Designing a minibinder for a bL12 C-terminal domain protein

How can a small protein cover an oily patch when charged side chains crowd its edge? Burying hydrocarbon generally favors association, but taking water away from a charge is costly unless a polar partner replaces it. That was the problem posed by our target, a large ribosomal subunit protein bL12 C-terminal domain-containing protein from Chloroflexota.

The target sequence: MPTEAEFLALQSRVSELEDRLQFLYRRLGIDYADPGSDPALSSQFQDALRRGNKIEAIKIYRESTGVGLAEAKRAVDEIEVRLGH

The starting binder, 94 residues long: SYPLEAAEFIIEKLGEAASIETLEEFLELVEEAPASQARSAFLLAVDLVDDATGAGYSEQYAGIEFSPEESREVKKLMIRLLKKIIKEKKAAAQ

Computed backbone of the complex, before any changes:
């Protein structure tokens, strides 16, 4: 069984690799989110919200999650509240 | 004009494929949005139709562009058609 120190080192290495992947995808013009990430963190989604384009944010959210329109609208409304938009 | 013809076609398809609830939610979004976002609203309608039908209209309209006047007219057209369709579907549900 790994020690606590070994677990934390692995955790740190995984985080570092995820950062490197995201940097590379941004350089290539591709959005990347790891499997555990909130779709709300994608650069395309955040860009839409910064421009005040809620409809585009809803489109992106639906594409990422597969949910229906009403659920996506509620989720985007909640994200806007949390982010102070 | 092509944007207006496309919007009429897609909204009619949406009216055939979507529930009254979905149409009402979409109408609310279009009413709240400025005309400058009419292209985004149209493309959302296209996505909703494709989800319901599998027809693949998203590829057909991916490059569509709206002038500022077309954006205003498309927004008005979509609102007018959505209200008409919702009214008709509610009447038919009696």
């Amino acid at each position: 069984m790994p020690t606590e120190a070994e677990f934390l080192a692995l955790q740190s290495r995984v985080s570092e690799l995820e950062d490197r992947l995201q940097f590379l995808y941004r350089r290539l013009g591709i959005d990347y989110a790891d499997p555990g990430s909130d779709p709300a963190l994608s650069s395309q989604f955040q860009d839409a919200l910064r421009r005040g384009n809620k409809i585009e944010a809803i489109k992106i959210y639906r594409e990422s999650t597969g949910v229906g329109l009403a659920e996506a609208k509620r989720a985007v409304d909640e994200i806007e509240v949390r982010l102070g938009h | 004009s092509y944007p207006l013809e496309a919007a009429e076609f897609i909204i009619e398809k949406l009216g055939e494929a979507a529930s009254i609830e979905t149409l009402e939610e979409f109408l609310e979004l279009v009413e709240e949005a400025p005309a400058s976002q009419a292209r985004s609203a149209f493309l959302l309608a296209v996505d909703l139709v494709d989800d319901a039908t599998g027809a693949g209209y998203s590829e057909q309209y991916a490059g569509i562009e709206f002038s500022p006047e077309e954006s205003r007219e498309v927004k008005k057209l979509m609102i007018r058609l959505l209200k008409k369709i919702i009214k008709e579907k509610k009447a038919a549900a009696q």

All the structures and binding effects here came from computation, not measurement.

On the target, I55, I58 and L69 formed the patch, bordered by N53, K54, E56, K59, R62 and K73. The binder faced it with its second and third helices and the loop between them. Each step mutated the best design so far, which I will call the template. From here on, residues belong to the binder unless I assign them to the target.

1. L29W in the binder gave what was predicted to be a far poorer design than the template. From the second helix, leucine had nestled against target I55, I58, L69 and K73. With tryptophan, the binder could not be placed reliably, so I can only infer that the double ring was too bulky for that space.

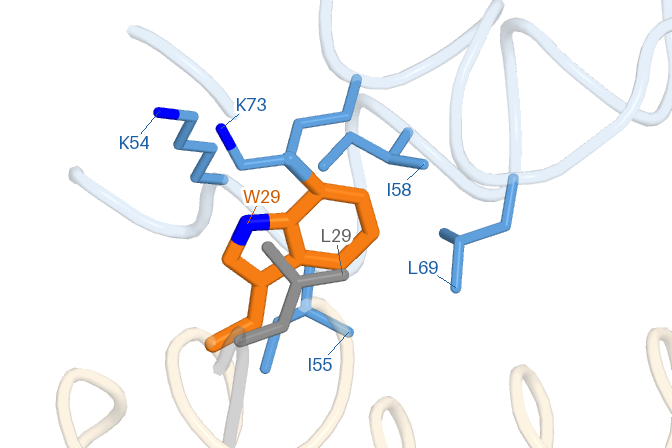
L29W beside target K54, I55, I58, L69 and K73, with the old side chain gray, the new one orange and target residues blue. The close-ups each come from a single predicted structure, whose polar contacts are dashed; the description keeps to bonds found in a majority of the models.

2. With the template as the baseline, E21K sharply lowered predicted affinity. This second-helix glutamate had only grazed target A70, yet the lysine variant yielded no dependable complex. So faint a contact explained little, though reversing a charge near a site rich in lysine and arginine may have been unfavorable.

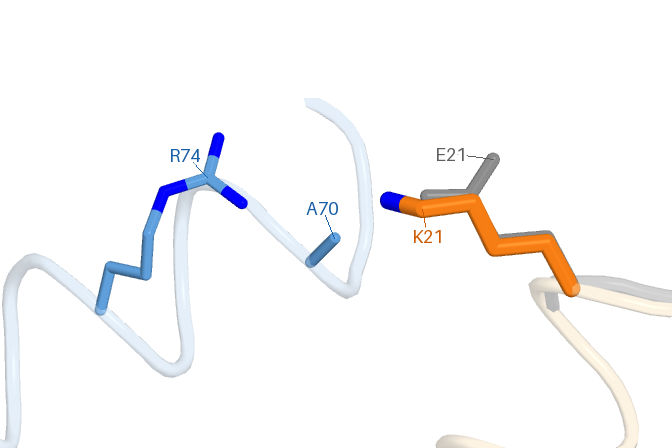
E21K overlaid on the earlier design's pose, near target A70 and R74.

3. With A6L in place, predicted binding rose, and this design became the template. Position 6 lay in the first helix, where neither alanine nor leucine kept contact with the target. The interface offered no explanation; perhaps the larger side chain improved the binder's own packing.

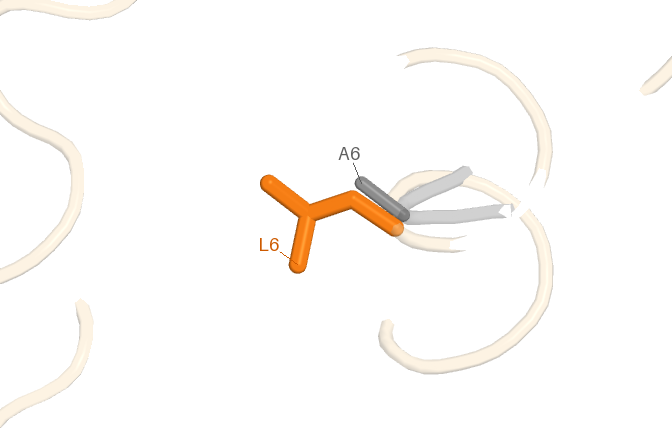
A6L, with no target residue near enough to draw.

4. With F26L, computed binding came out stronger than for the template, and the mutation was kept alongside A6L. Both side chains merely brushed target L69 from the second helix. Elsewhere, however, S40 gained contact with target E56, and L44 with target L69. Removing the ring may have let the third helix settle closer.

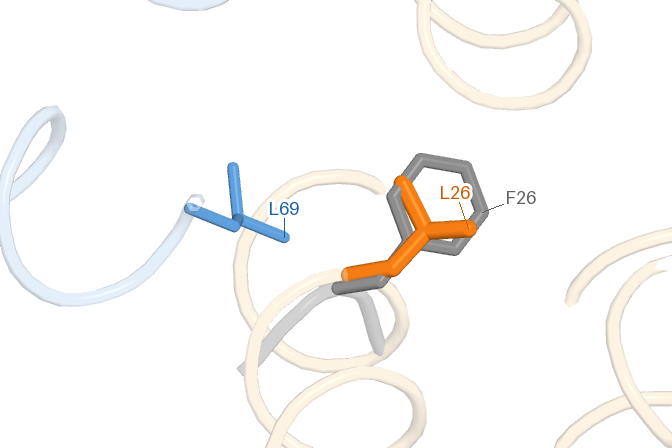
F26L next to target L69.

5. L29E+D47Y+D51N made a far poorer binder than the template, by prediction. E29 formed salt bridges with target K54 and K73, but also brought a charge against target I55 and I58, where leucine had been. On the third helix, Y47 traded a salt bridge with target K59 for contact with target R62 and E63, while N51 gave up the bridge to target R62. The contacts gained in step 4 vanished too. Burying a carboxylate was plausibly costly, but the three effects could not be separated.

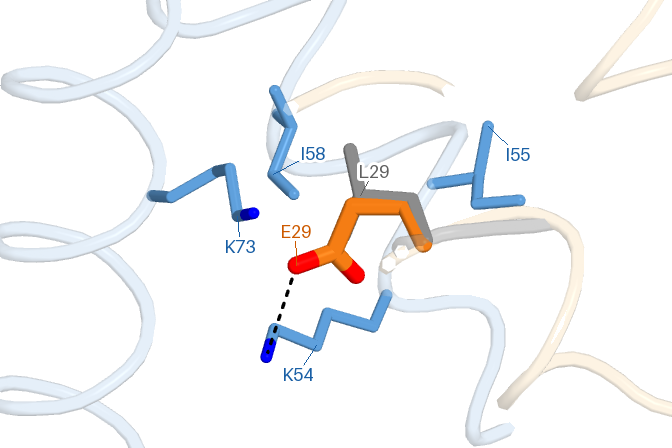
L29E among target K54, I55, I58 and K73, with the old binder overlaid on the new pose.

6. Against the template, E28D kept predicted affinity at baseline and was not carried forward. Glutamate had reached from the second helix to pair with target K73, whereas the shorter aspartate scarcely got there. A new salt bridge between E32 and target K54 may have compensated, or the original pair may have been worth little.

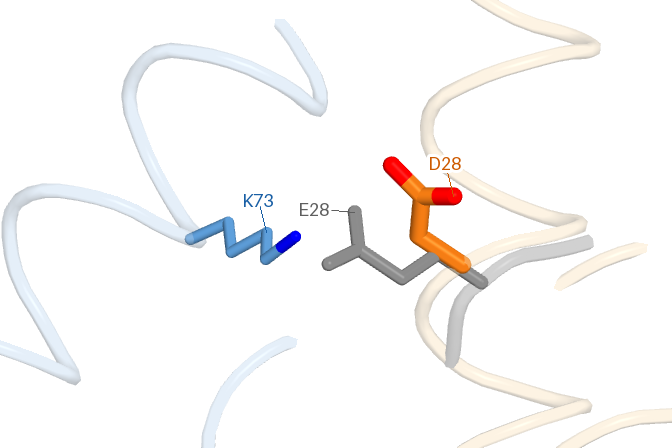
E28D beside target K73.

7. With D47N in place, modelled binding stayed level, and the template stood. Aspartate had paired with target K59 while sitting near the like charge of target E63. Neutral asparagine gave up both the attraction and the repulsion and hydrogen-bonded to target R62, apparently an even trade.

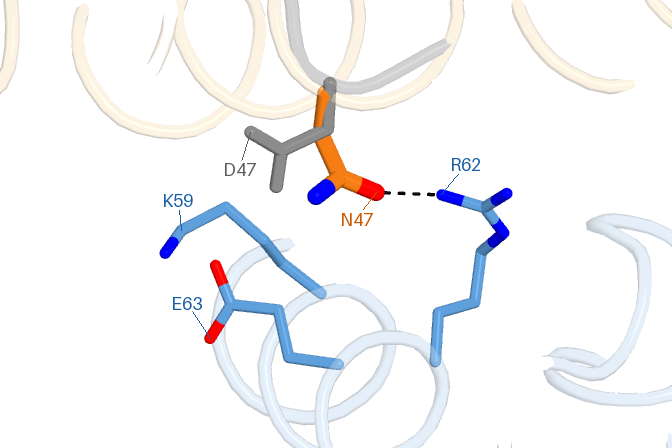
D47N with target K59, R62 and E63.

8. With E21K, now on the template carrying A6L+F26L, predicted binding came out weaker. The light touch on target A70 disappeared, as did a salt bridge from E25 to target K73. Two setbacks in two backgrounds suggested that this part of the binder was better left acidic when facing a basic surface.

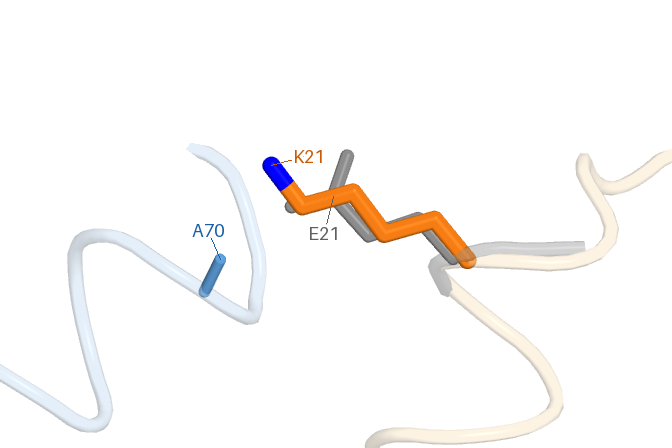
E21K near target A70.

9. L26N+A33L+S40Y produced a binder expected to be far poorer than the template, with no trustworthy bound arrangement. L26 and the loop residue A33 had lightly touched target L69 and I55, respectively. S40, on the third helix, had lain against target I55 and hydrogen-bonded to target N53 and E56. Tyrosine may not have fitted that niche, though either companion mutation could also have done harm.

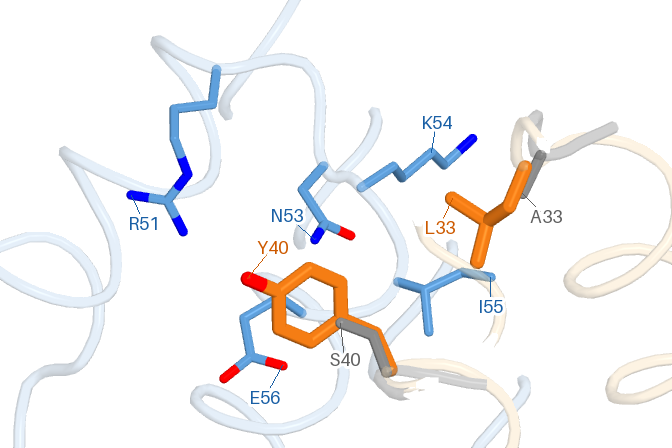
S40Y+A33L overlaid on the earlier design's pose, with target R51, N53, K54, I55 and E56.

10. Relative to the template, E5R+Q37H+D47S raised predicted affinity, and all three were carried forward. Position 5, in the first helix, had no lasting target contact before or after. In the loop, histidine stayed against target N53 but lacked glutamine's hydrogen bond to the backbone of target G52. S47 exchanged its charge interactions with target K59 and E63 for a hydrogen bond to target R62. Meanwhile A41 met target I55, and L44 reached target I58. Fuller coverage of the patch was a plausible reason, but no single mutation could take the credit.

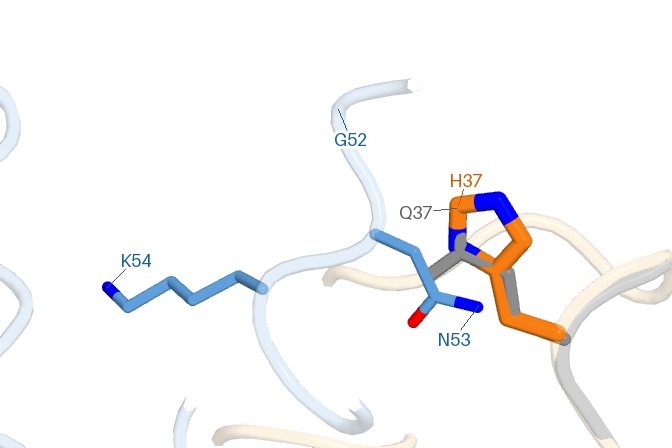
Q37H beside target G52, N53 and K54.

11. With E25D+L26N+L44I in place, computed binding fell steeply. On the second helix, the shortened D25 kept target L69 but lost target A70 and K73, while N26 still only skimmed target L69. On the third, isoleucine, which branches nearer the backbone than leucine, let go of target I55. Target K73 also left E28 and L29 for E32, and target N53 switched its hydrogen bond from S40 to H37. Together, these modest changes seemed to unsettle the fit.

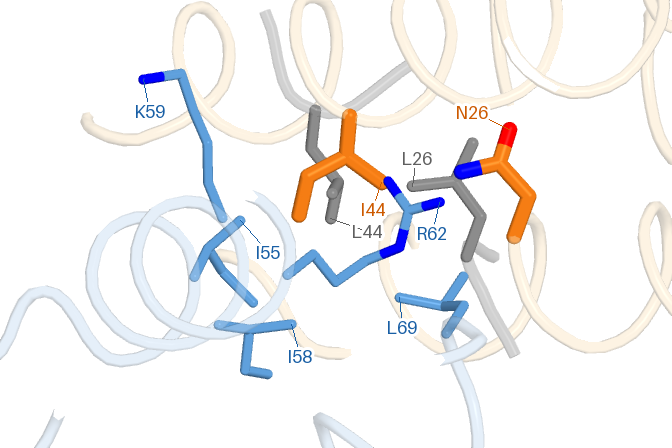
L44I+L26N with target I55, I58, K59, R62 and L69.

12. With L26M, predicted binding came out about equal to the template, so leucine stayed. Methionine made the same glancing contact with target L69. Since leucine had outdone phenylalanine, the position appeared to suit a medium-sized, nonaromatic hydrophobic side chain, perhaps for packing within the binder.

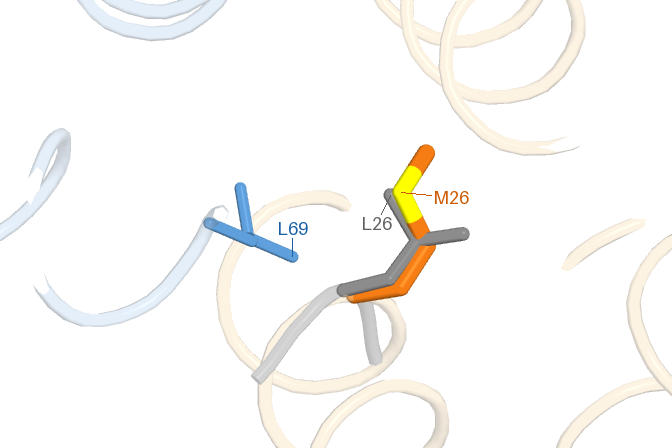
L26M next to target L69.

13. A41G+L44D+L48H was modelled as a far poorer binder than the template, and no convincing complex emerged. These third-helix positions had covered much of the patch: A41 lay on target I55, L44 on target I55, I58, K59 and L69, and L48 on target R62 and L69. Glycine tends to loosen a helix, and aspartate and histidine are poor partners for hydrocarbon, so any of the three could have contributed.

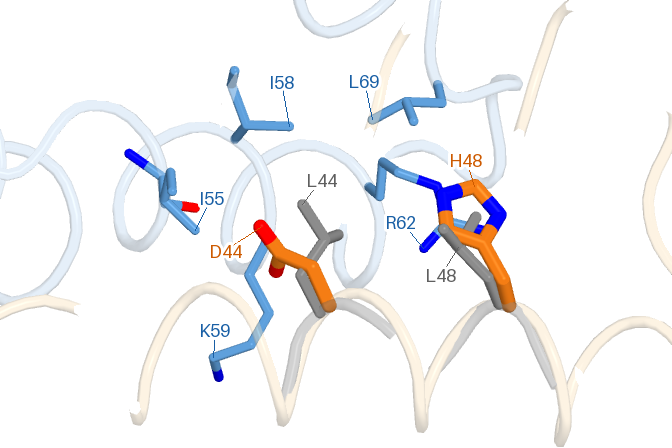
L44D+L48H overlaid on the earlier design's pose, with target I55, I58, K59, R62 and L69.

14. With the template as the baseline, E28L+H37W+D51E greatly lowered expected affinity. L28 lost hold of target K73, tryptophan spread across target R51 and N53, and E51 preserved the salt bridge to target R62. Elsewhere, E25 lost its bridge to target K73, and L44 came away from target I58. A bulkier loop may have shifted the binder, although tryptophan was never tested alone.

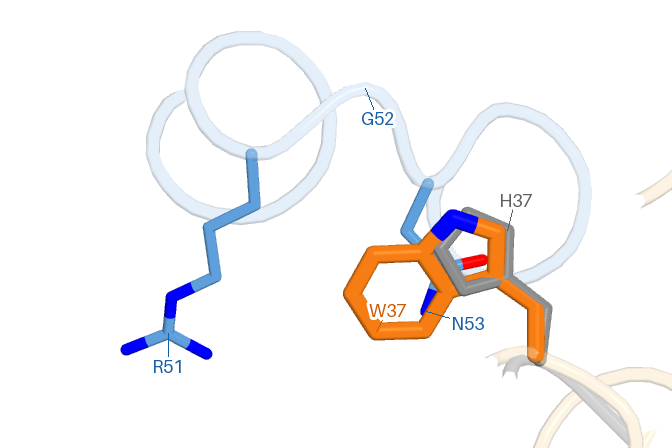
H37W beside target R51, G52 and N53.

15. With H37D in place, predicted binding fell a long way. Histidine had rested on target N53, whereas aspartate hardly reached target G52 or N53. S40 also parted from target E56, and E25 lost its bridge to target K73. A small, strongly hydrated anion probably could not seat the loop as the ring had.

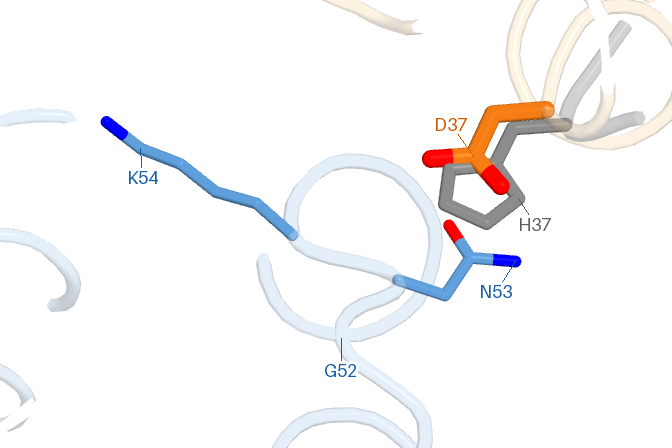
H37D near target G52, N53 and K54.

16. With S40N, computed binding came out far weaker than for the template. Serine had fitted against target I55 and E56 while hydrogen-bonding to target N53 and E56; with asparagine, the binder's placement became uncertain. An amide can hydrogen-bond too, so size or geometry was the likelier problem, consistent with the tyrosine in step 9.

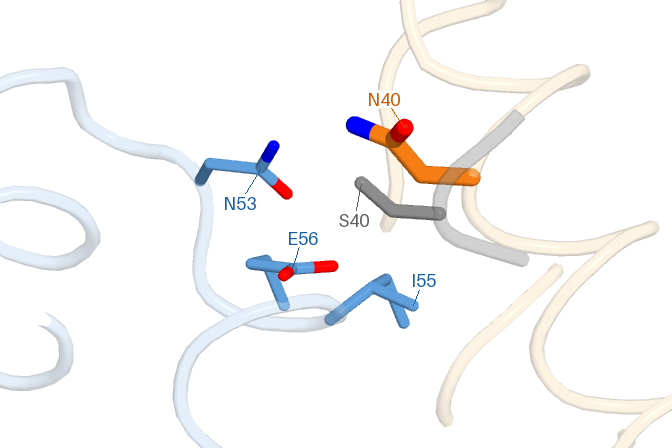
S40N among target N53, I55 and E56.

17. E28A gave a binder predicted to be on par with the template, and it was not kept. Alanine made no persistent target contact, and the salt bridges from both E28 and E25 to target K73 disappeared. Those pairs therefore seemed dispensable, and their loss alone was unlikely to explain the earlier setbacks.

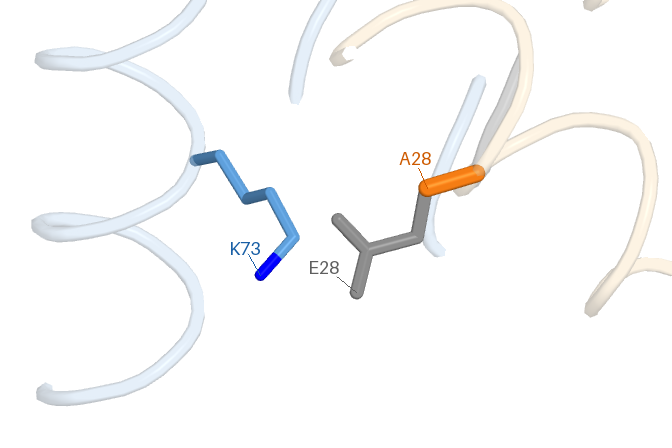
E28A beside target K73.

18. Compared with the template, E32D+L43I+D51M lowered predicted affinity by a wide margin. On the second helix, D32 lost a faint contact with target K54. On the third, I43 still leaned on target K59, and methionine lay against target R62 without aspartate's salt bridge. S40 also lost target E56, and A41 lost target I55. Depriving the arginine of its counter-charge may have mattered, but that effect was not isolated.

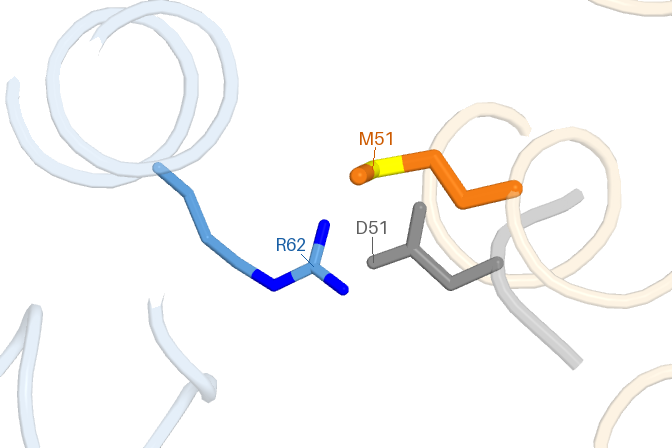
D51M next to target R62.

The best design overall was the template from step 10, carrying E5R+A6L+F26L+Q37H+D47S. It was predicted to bind far better than the starting design, and its interface was modelled with confidence.

Its sequence: SYPLRLAEFIIEKLGEAASIETLEELLELVEEAPASHARSAFLLAVSLVDDATGAGYSEQYAGIEFSPEESREVKKLMIRLLKKIIKEKKAAAQ

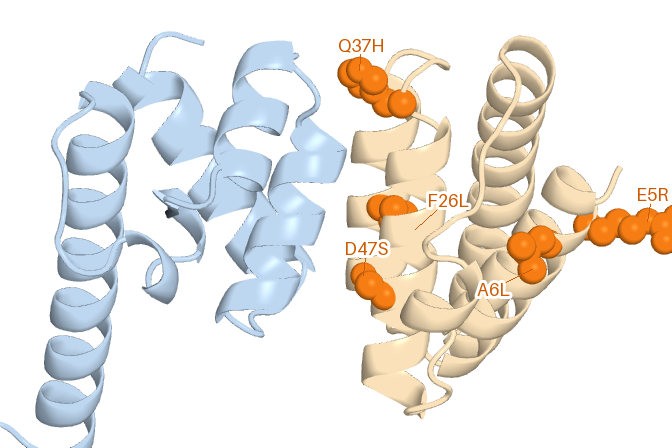
The whole final complex, with the target pale blue, the binder pale orange and side chains that differ from the start as orange spheres.

So what did this target want? The predictions favored an aliphatic center, with L29, L44 and L48 covering target I55, I58 and L69, and the small A33 and A41 beside target I55. Around it they favored a compact serine at 40 between target N53 and E56, histidine at 37 against target N53, and a small polar residue at 47 joining D51 at target R62, although 44, 48 and 51 were only ever changed in combinations. Leucine at 6 and leucine or methionine at 26 seemed to help indirectly, while the salt bridges from E25 and E28 to target K73 appeared optional. The predictions argued against extra bulk at 29 or 40, lysine at 21, aspartate at 37 and, less directly, charged side chains laid over the oily patch.